# Nanobody substitutions against a nucleoside deoxyribosyltransferase

The target is the nucleoside deoxyribosyltransferase of Mycobacterium virus Wildcat.

Target sequence: MVVYMKTYIAGPMSGIPEYNHPAFNAMAKRLRDVGIDVLNPAEIDAADPHDMPVQPWEFYLRRDLELVAREVDRMVMLPGWRESKGARLEHHVGKALKMEIVYPSRFEEWFEEQQKKAYQYA

Starting nanobody, numbered sequentially along the chain: QVQLQESGGGLVQPGGSLRLSCAASGSTIRNNFVGWYRQAPGKQREPVAISLSATTALYAEPVKGRFTISRDNAQNKVYLQMNSLKPEDTAVYYCWLFIIETNTASWGQGTQVTVSS

Predicted starting complex, target first:
């Protein structure tokens, strides 16, 4: 039986070309292809209109932490997350709330298990 | 071409309610972000309520507990229920659709909401 868990992608953005959106979006696609419900902050960021003023970092952190705390059941960490203040804060919340957390070193093994589950119900 | 048509705006007294509707054509709202922004005179346009999916939405702090966004994916419509309206809610309200696959935004023409005695 496939358990539908809302999965959040956490990782570094600042100081990486395109705010690392390609890595976030690639991960979202992989997860969605096996039927996982994904909340992808890169998509939410991309949706902000260009003609609106840039908000302080705390505005975006508050938005994302609210989503994590209220809606998220699982967190997938991208490579380099330990170097990101925002990803570390999200990770801390995820641990405190006892979420399933998938780390980069174990992602491919975990993902293979998800693929097997997806075929069972395809 | 994507088209968004708002309705339901108008003049209402403080404490009153309005329900805004937005009908989308040219693209589906399913699997996309859809919602409402507003712009008051002399202010910048700001988000009000964004539906990220059938089950998840974001609300601006000033409207939490008073406004509720909902969607009807089958009829390709999004709604904003606005309760306990205040004069500071006076603005033009814009329907907004963001097509995730193409990173493309579409806007409605806006509907005026005026909250005054």
């Amino acid at each position: 039986m496939v358990v539908y868990m809302k999965t959040y992608i956490a990782g570094p953005m600042s100081g990486i070309p395109e705010y690392n959106h390609p890595a976030f979006n690639a991960m979202a696609k992989r997860l969605r292809d096996v039927g996982i419900d994904v909340l992808n902050p890169a998509e939410i960021d991309a949706a902000d209109p260009h003609d609106m003023p840039v908000q302080p970092w705390e505005f975006y952190l508050r938005r994302d932490l609210e989503l994590v705390a209220r809606e998220v059941d699982r967190m997938v960490m991208l490579p380099g997350w330990r170097e990101s203040k925002g990803a570390r804060l999200e990770h801390h919340v995820g641990k405190a709330l006892k979420m399933e957390i998938v780390y980069p070193s174990r992602f491919e093994e975990w993902f293979e298990e998800q693929q097997k589950k997806a075929y069972q119900y395809a | 071409q994507v088209q968004l048509q708002e309705s339901g705006g108008g003049l209402v007294q403080p404490g009153g309610s309005l329900r805004l509707s937005c009908a989308a054509s040219g693209s589906t709202i399913r699997n996309n972000f859809v919602g409402w922004y507003r712009q008051a005179p002399g202010k910048q346009r700001e988000p009000v309520a964004i539906s990220l999916s059938a089950t998840t939405a974001l609300y601006a702090e000033p409207v939490k507990g008073r406004f509720t966004i909902s969607r009807d994916n089958a009829q390709n419509k999004v709604y904003l229920q606005m309760n306990s309206l205040k004069p500071e809610d006076t603005a033009v309200y814009y329907c907004w659709l963001f097509i995730i696959e193409t990173n493309t935004a579409s806007w409605g023409q806006g509907t005026q909401v005026t909250v005054s005695s």

All structures and binding effects described here are computed predictions, not measurements.

## 1. Positions 33 and 55

Problem: The starting nanobody, our first working design, receives isoleucine in place of Phe33 and valine in place of Thr55. Phe33, in CDR1, rests against the target's helical Glu43, Ile44 and Ala47; Thr55, in CDR2, hydrogen-bonds to the target's Lys6. True or false: predicted binding stays about the same?

Solution: False; it is far worse. The candidate has no reliable placement on the target. Losing the broad ring or the hydroxyl could be responsible.

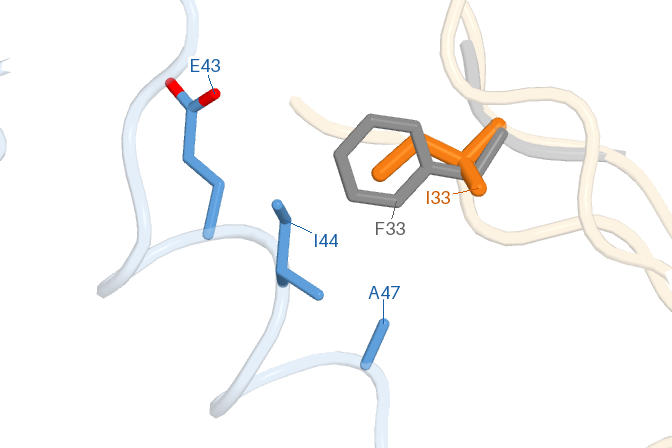
Isoleucine in place of Phe33, overlaid on the earlier design's pose, with the old side chain gray, the new one orange and target Glu43, Ile44 and Ala47 blue. The close-ups each come from a single predicted structure, whose polar contacts are dashed; the text counts only contacts that most of the models share.

## 2. Positions 98 and 105

Problem: CDR3 receives tyrosine in place of Phe98, which touches the target's Ala46 and Ala47, and arginine in place of Ala105, which has no lasting contact. Does the target gain a stronger predicted partner?

Solution: Yes, a stronger one. Tyr98 keeps the alanine contacts, while Arg105 hydrogen-bonds to the target backbone at Ala46, Ala47 and Asp48. Arginine suits the exposed carbonyls where a helix ends, though its contribution is not isolated. Both substitutions enter the working design.

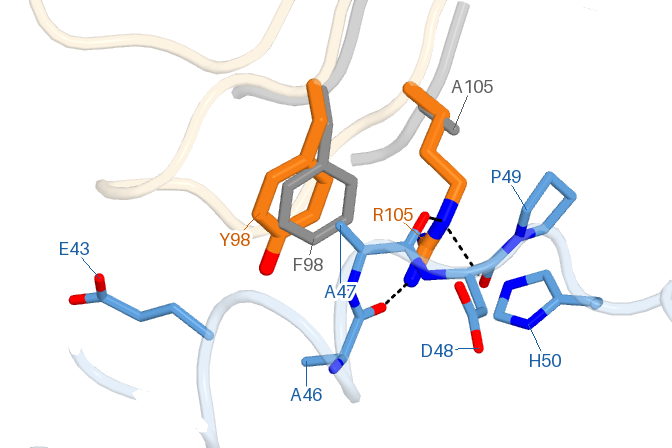
Tyrosine in place of Phe98 and arginine in place of Ala105, with target Ala46, Ala47 and Asp48.

## 3. Positions 31 and 58

Problem: This candidate has glycine in place of CDR1's Asn31, which makes no steady contact, and methionine in place of CDR2's Leu58, which meets the target's Arg63 and Leu67. Is it predicted to attach better?

Solution: Yes, it attaches better in the model. Gly31 also stays clear of the target, while Met58 keeps leucine's partners and adds the target's Ile44. A longer, flexible chain may bridge these helices better, though glycine could help by altering its loop. Both are carried forward.

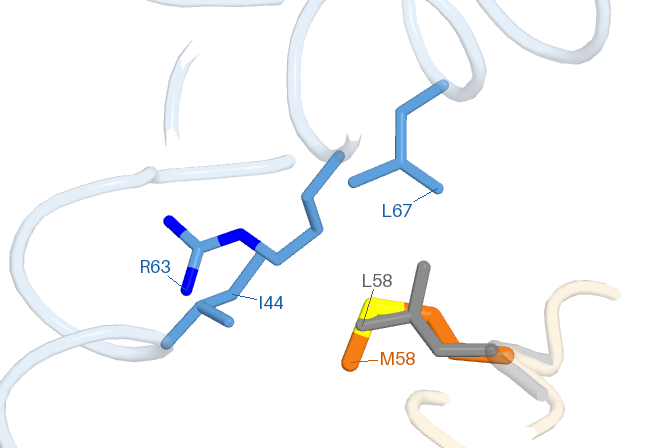
Methionine in place of Leu58, with target Ile44, Arg63 and Leu67.

## 4. Positions 52 and 100

Problem: The binder receives valine in place of Leu52, which lies against the target's Ile44 and Leu67, and leucine in place of Ile100, which touches the target's Glu43. True or false: the modelled affinity is about unchanged?

Solution: False; it falls sharply. Leu100 still meets Glu43, but Val52 only grazes the target's Leu39 and Ile44, and binder Pro47 loses target Met52. Valine may be too short for this hydrophobic patch, although either substitution could contribute.

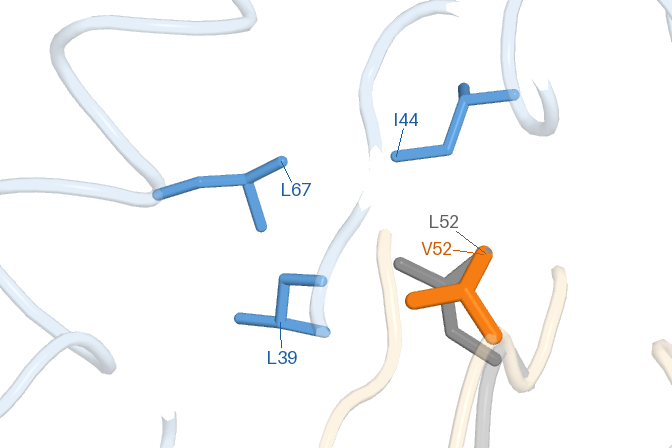
Valine in place of Leu52, with target Leu39, Ile44 and Leu67.

## 5. Positions 55 and 98

Problem: Consider tyrosine in place of Thr55, a hydrogen-bond partner of the target's Lys6, and arginine in place of Tyr98, which covers the target's Ala46 and Ala47. Is this a stronger predicted partner than the working design?

Solution: No, a much weaker one, with no dependable bound structure. Tyrosine may crowd the lysine, or arginine's charge may suit the alanine surface poorly.

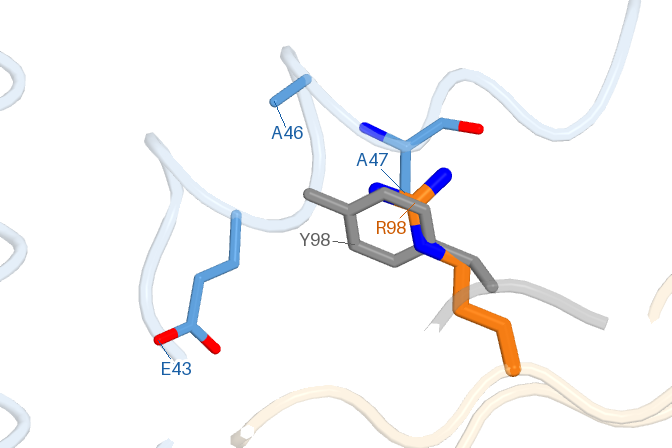
Arginine in place of Tyr98, with target Glu43, Ala46 and Ala47.

## 6. Positions 52 and 103

Problem: The binder takes arginine in place of Leu52, which contacts the target's Ile44 and Leu67, and proline in place of CDR3's Asn103, which brushes the target's Ala46. Does predicted attachment improve?

Solution: No, it is far worse, and how the candidate would sit is uncertain. Burying a charge among hydrophobic residues is a plausible cost, as is distorting CDR3 with proline.

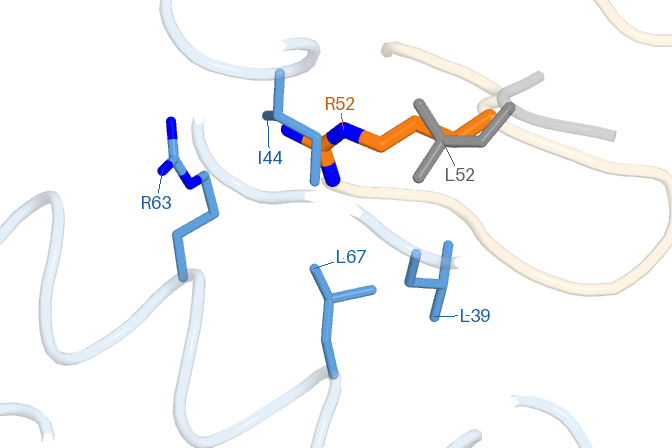
Arginine in place of Leu52, with target Leu39, Ile44, Arg63 and Leu67.

## 7. Positions 56 and 98

Problem: This candidate carries isoleucine in place of Thr56 and phenylalanine in place of Tyr98. On the target, Thr56 hydrogen-bonds to Lys6 and touches Leu39 and Glu71, while Tyr98 meets Ala46 and Ala47. True or false: predicted binding roughly matches the working design's?

Solution: False; it is much worse. Phe98 keeps the alanine contacts. Ile56 keeps threonine's neighbours but cannot hydrogen-bond through its side chain, and binder Met58 loses target Ile44. The missing bond to Lys6 is a likely cost, though both positions lose a hydroxyl.

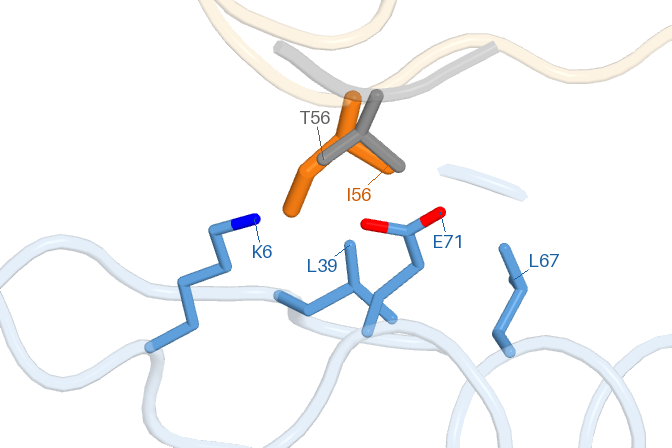
Isoleucine in place of Thr56, with target Lys6, Leu39 and Glu71.

## 8. Positions 58 and 105

Problem: Two starting residues return: leucine in place of Met58, which spans the target's Ile44, Arg63 and Leu67, and alanine in place of Arg105, which bonds to the target backbone at Ala46 and Ala47. Is the result a stronger partner in the prediction?

Solution: No, a weaker one. Leu58 misses Ile44, and Ala105 makes no lasting contact. This supports the value of Met58 and Arg105 together without dividing the credit.

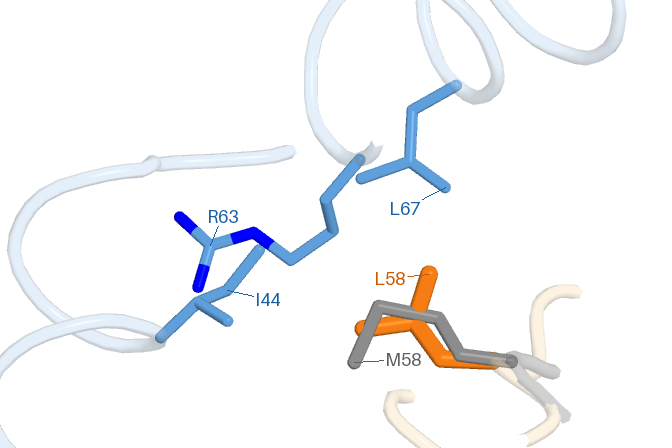
Leucine in place of Met58, with target Ile44, Arg63 and Leu67.

## 9. Position 98

Problem: The only substitution is asparagine in place of Tyr98, whose ring lies over the target's Ala46 and Ala47. Is the binder expected to attach better?

Solution: No, less well. Asn98 reaches only Ala47. Binder Asn103 now touches Ala46 and hydrogen-bonds to its backbone, apparently without making up the loss. A ring probably covers this surface better than a short polar chain.

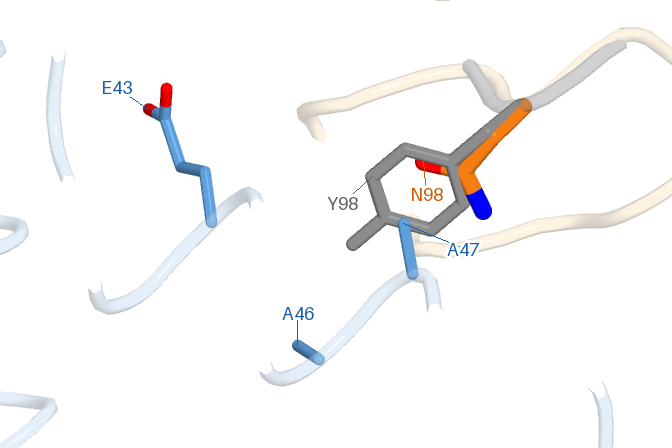
Asparagine in place of Tyr98, with target Ala46 and Ala47.

## 10. Position 56

Problem: The binder has tryptophan in place of Thr56, which bonds to the target's Lys6 and touches its Leu39 and Glu71. True or false: candidate and working design are predicted to bind about equally?

Solution: False; the candidate fares far worse. Trp56 retains only Leu39, and binder Leu52 loses target Leu67. Like isoleucine, tryptophan gives up the bond to Lys6, and its bulk may also displace CDR2.

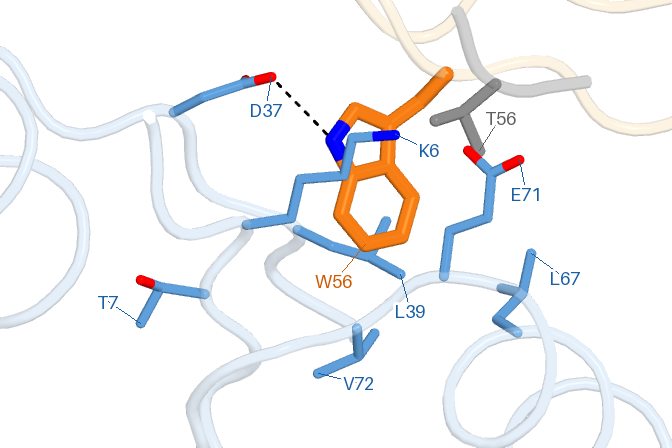
Tryptophan in place of Thr56, with target Lys6, Leu39, Leu67 and Glu71.

## 11. Positions 98 and 100

Problem: CDR3 takes isoleucine in place of Tyr98, which contacts the target's Ala46 and Ala47, and arginine in place of Ile100, which contacts the target's Glu43. Does the model show a stronger partner?

Solution: No, a far weaker one, without a trustworthy binding position. Arginine could in principle pair with Glu43, but any benefit fails to show. Losing the ring at 98 may matter, as may the long, charged chain at 100.

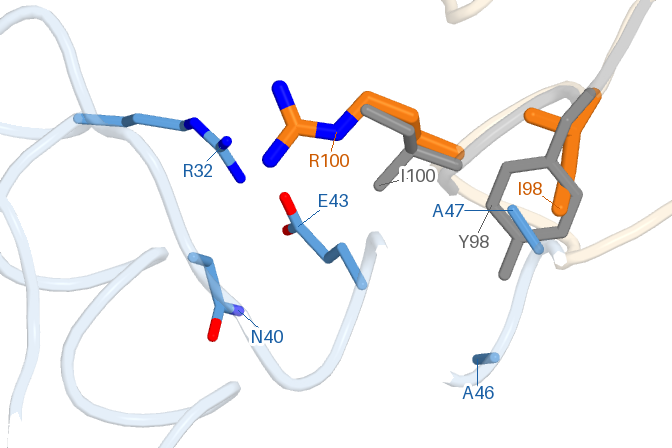
Isoleucine in place of Tyr98 and arginine in place of Ile100, overlaid on the earlier design's pose, with target Glu43, Ala46 and Ala47.

## 12. Position 55

Problem: Consider glycine in place of Thr55, a hydrogen-bond partner of the target's Lys6. Is the binder predicted to hold on better?

Solution: No, less well. Gly55 has no steady contact, and binder Leu52 loses target Leu67. Binder Ser53 gains a hydrogen bond to target Arg32, and binder Ala54 meets target Asp37. This suggests that CDR2 shifts without threonine to anchor it.

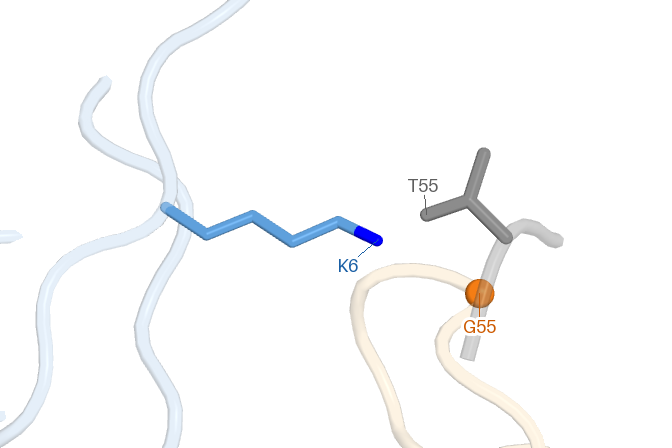
Glycine in place of Thr55, with target Lys6.

## 13. Positions 103 and 105

Problem: The binder receives aspartate in place of Asn103, which grazes the target's Ala46, and methionine in place of Arg105, which bonds to the target backbone at Ala46 and Ala47. True or false: computed affinity stays about level?

Solution: False; it drops steeply, and no convincing complex emerges. Methionine's side chain cannot donate arginine's hydrogen bonds, and aspartate may be repelled by this acidic stretch of the target. Either could explain the loss.

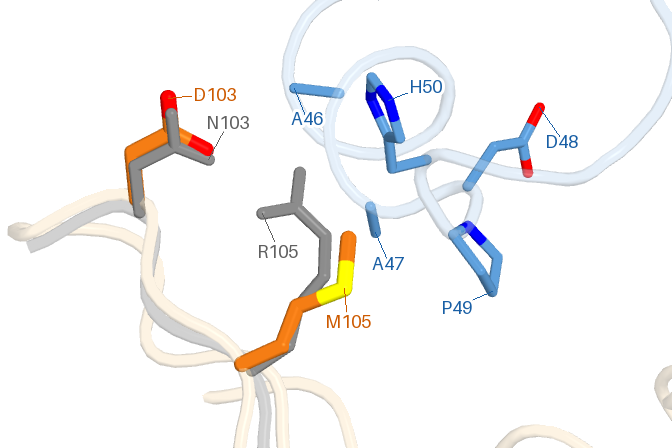
Aspartate in place of Asn103 and methionine in place of Arg105, with target Ala46, Ala47 and Asp48.

## 14. Position 33

Problem: This candidate has tyrosine in place of Phe33, which sits against the target's Glu43, Ile44 and Ala47. Does it make a stronger predicted partner?

Solution: No, a much weaker one. Tyr33 keeps Glu43 and Ile44 and even hydrogen-bonds to the glutamate, but loses Ala47. Binder Tyr98 and Ile100 pick up target Glu43 and Arg32, respectively, while binder Met58 loses Ile44. Accommodating the hydroxyl seems to disturb a close fit, costing more than the new bond returns.

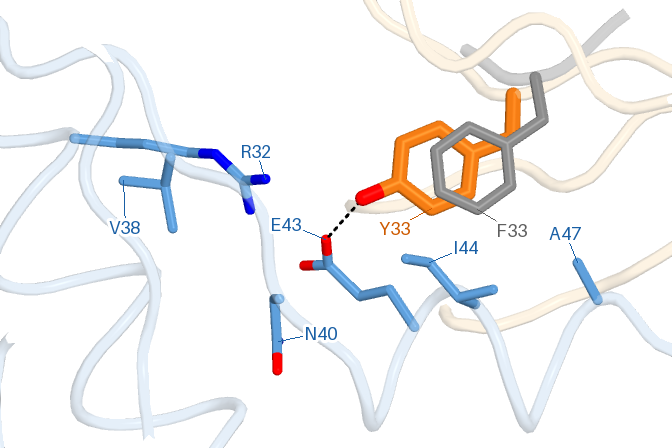
Tyrosine in place of Phe33, with target Arg32, Glu43, Ile44 and Ala47.

## 15. Positions 33 and 55

Problem: The binder takes methionine in place of Phe33, which contacts the target's Glu43, Ile44 and Ala47, and alanine in place of Thr55, which bonds to the target's Lys6. Does modelled attachment improve?

Solution: No, it is far poorer. Met33 misses Ala47, and Ala55 bonds to Lys6 through its own backbone. Binder Leu52 and Arg105 gain target Leu39 and His50, respectively, but binder Met58 loses Ile44. The pattern resembles that with Tyr33, hinting that phenylalanine's shape matters, although Ala55 may share the blame.

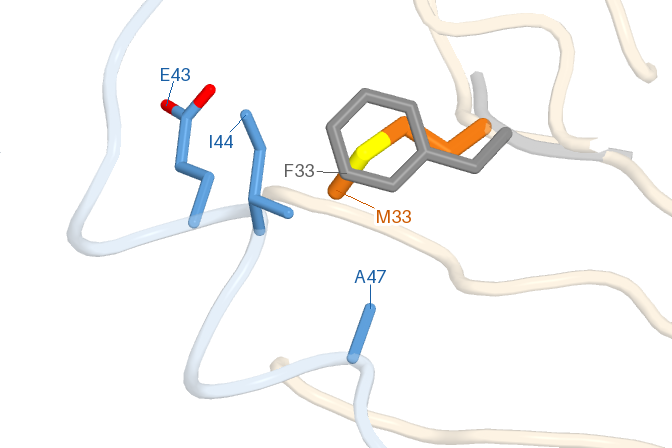
Methionine in place of Phe33, with target Glu43, Ile44 and Ala47.

## 16. Position 58

Problem: The substitution is aspartate in place of Met58, which touches the target's Ile44, Arg63 and Leu67. True or false: predicted binding is about equal to the working design's?

Solution: False; it is far worse, and the candidate cannot be placed with confidence. Despite the nearby Arg63, this site probably needs a nonpolar chain, since leucine and methionine both fit here.

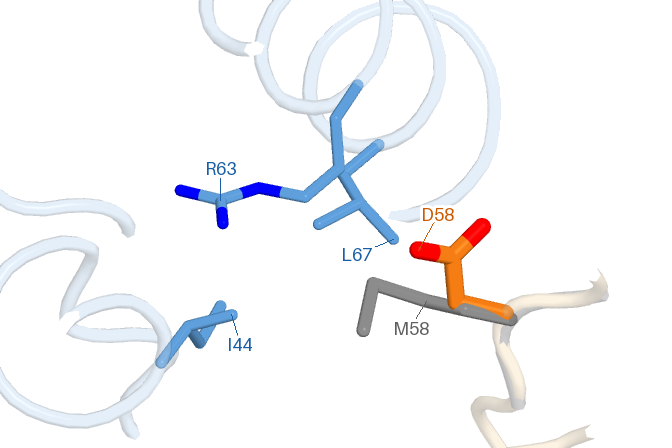
Aspartate in place of Met58, with target Ile44, Arg63 and Leu67.

## 17. Position 103

Problem: CDR3 carries glutamine in place of Asn103, which lightly touches the target's Ala46. Is this a stronger partner by prediction?

Solution: No, an equivalent one. Gln103 makes no lasting contact, suggesting that asparagine's light touch contributes little. The working design keeps Asn103.

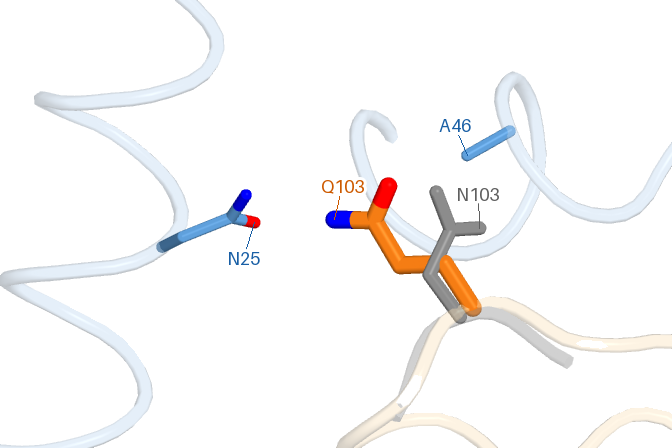
Glutamine in place of Asn103, with target Asn25 and Ala46.

## 18. Position 53

Problem: CDR2 receives aspartate in place of Ser53, which has no steady contact with the target. Is the binder predicted to attach better?

Solution: Yes, better. Asp53 forms a salt bridge with the target's Lys6, and binder Leu52 gains target Leu39. The negative charge probably complements the lysine already held by the binder's Thr55 and Thr56. This substitution is kept.

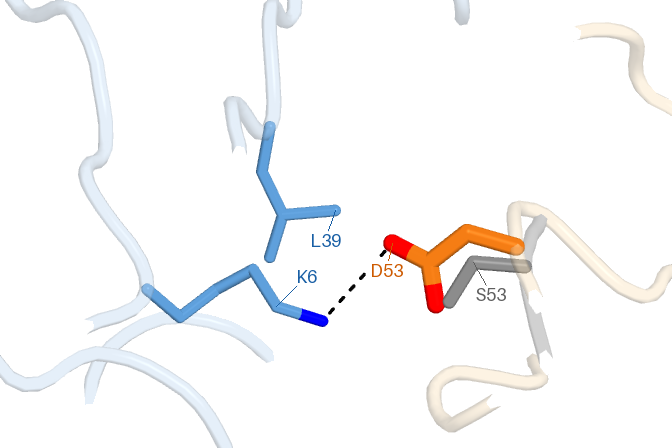
Aspartate in place of Ser53, with target Lys6 and Leu39.

## The resulting design

Candidate 18 is the best overall. It carries Gly31, Asp53, Met58, Tyr98 and Arg105, has a confidently modelled interface and is predicted to bind far better than the starting nanobody.

Final sequence: QVQLQESGGGLVQPGGSLRLSCAASGSTIRGNFVGWYRQAPGKQREPVAISLDATTAMYAEPVKGRFTISRDNAQNKVYLQMNSLKPEDTAVYYCWLYIIETNTRSWGQGTQVTVSS

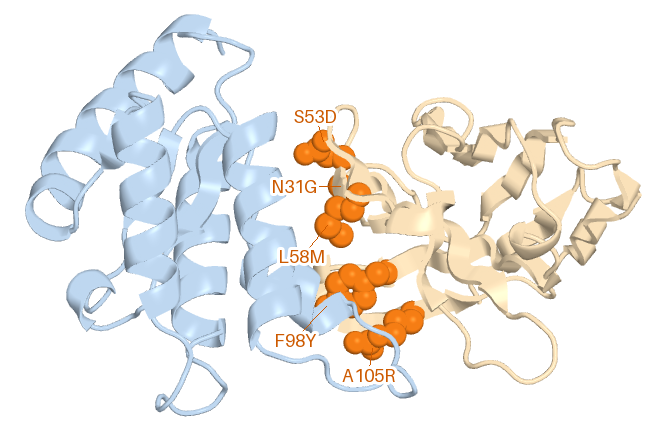
The final complex, with the target pale blue, the binder pale orange and side chains that differ from the start as orange spheres.

## What this target wants from a binder

Around the target's Lys6, on a strand, the predictions favor small polar and acidic binder residues: Asp53 for a salt bridge, Thr55 and Thr56 for hydrogen bonds. Beside them, the target's Leu39, Ile44 and Leu67 suit nonpolar chains with enough reach, supplied by the binder's Leu52 and Met58.

Along the target helix from Glu43 to Ala47, they favor phenylalanine at binder position 33 and an aromatic ring at 98, with Ile100 alongside. Binder Arg105 supplies hydrogen bonds to the backbone where that helix ends, while position 103 tolerates either asparagine or glutamine.

Other contacts go untested: binder Trp96 meets target Ala47, binder Tyr37 and Trp107 meet target Pro49, and binder Pro47 meets target Met52. The target's Glu66 forms a salt bridge with binder Lys64 but also lies near the like-charged binder Glu61.

Single substitutions argue against tyrosine at binder position 33, glycine at 55, tryptophan at 56, aspartate at 58 and asparagine at 98. Paired ones suggest, less firmly, avoiding a shorter or charged chain at 52. Overall, the predictions favor adding polar contacts that leave the existing hydrophobic fit intact.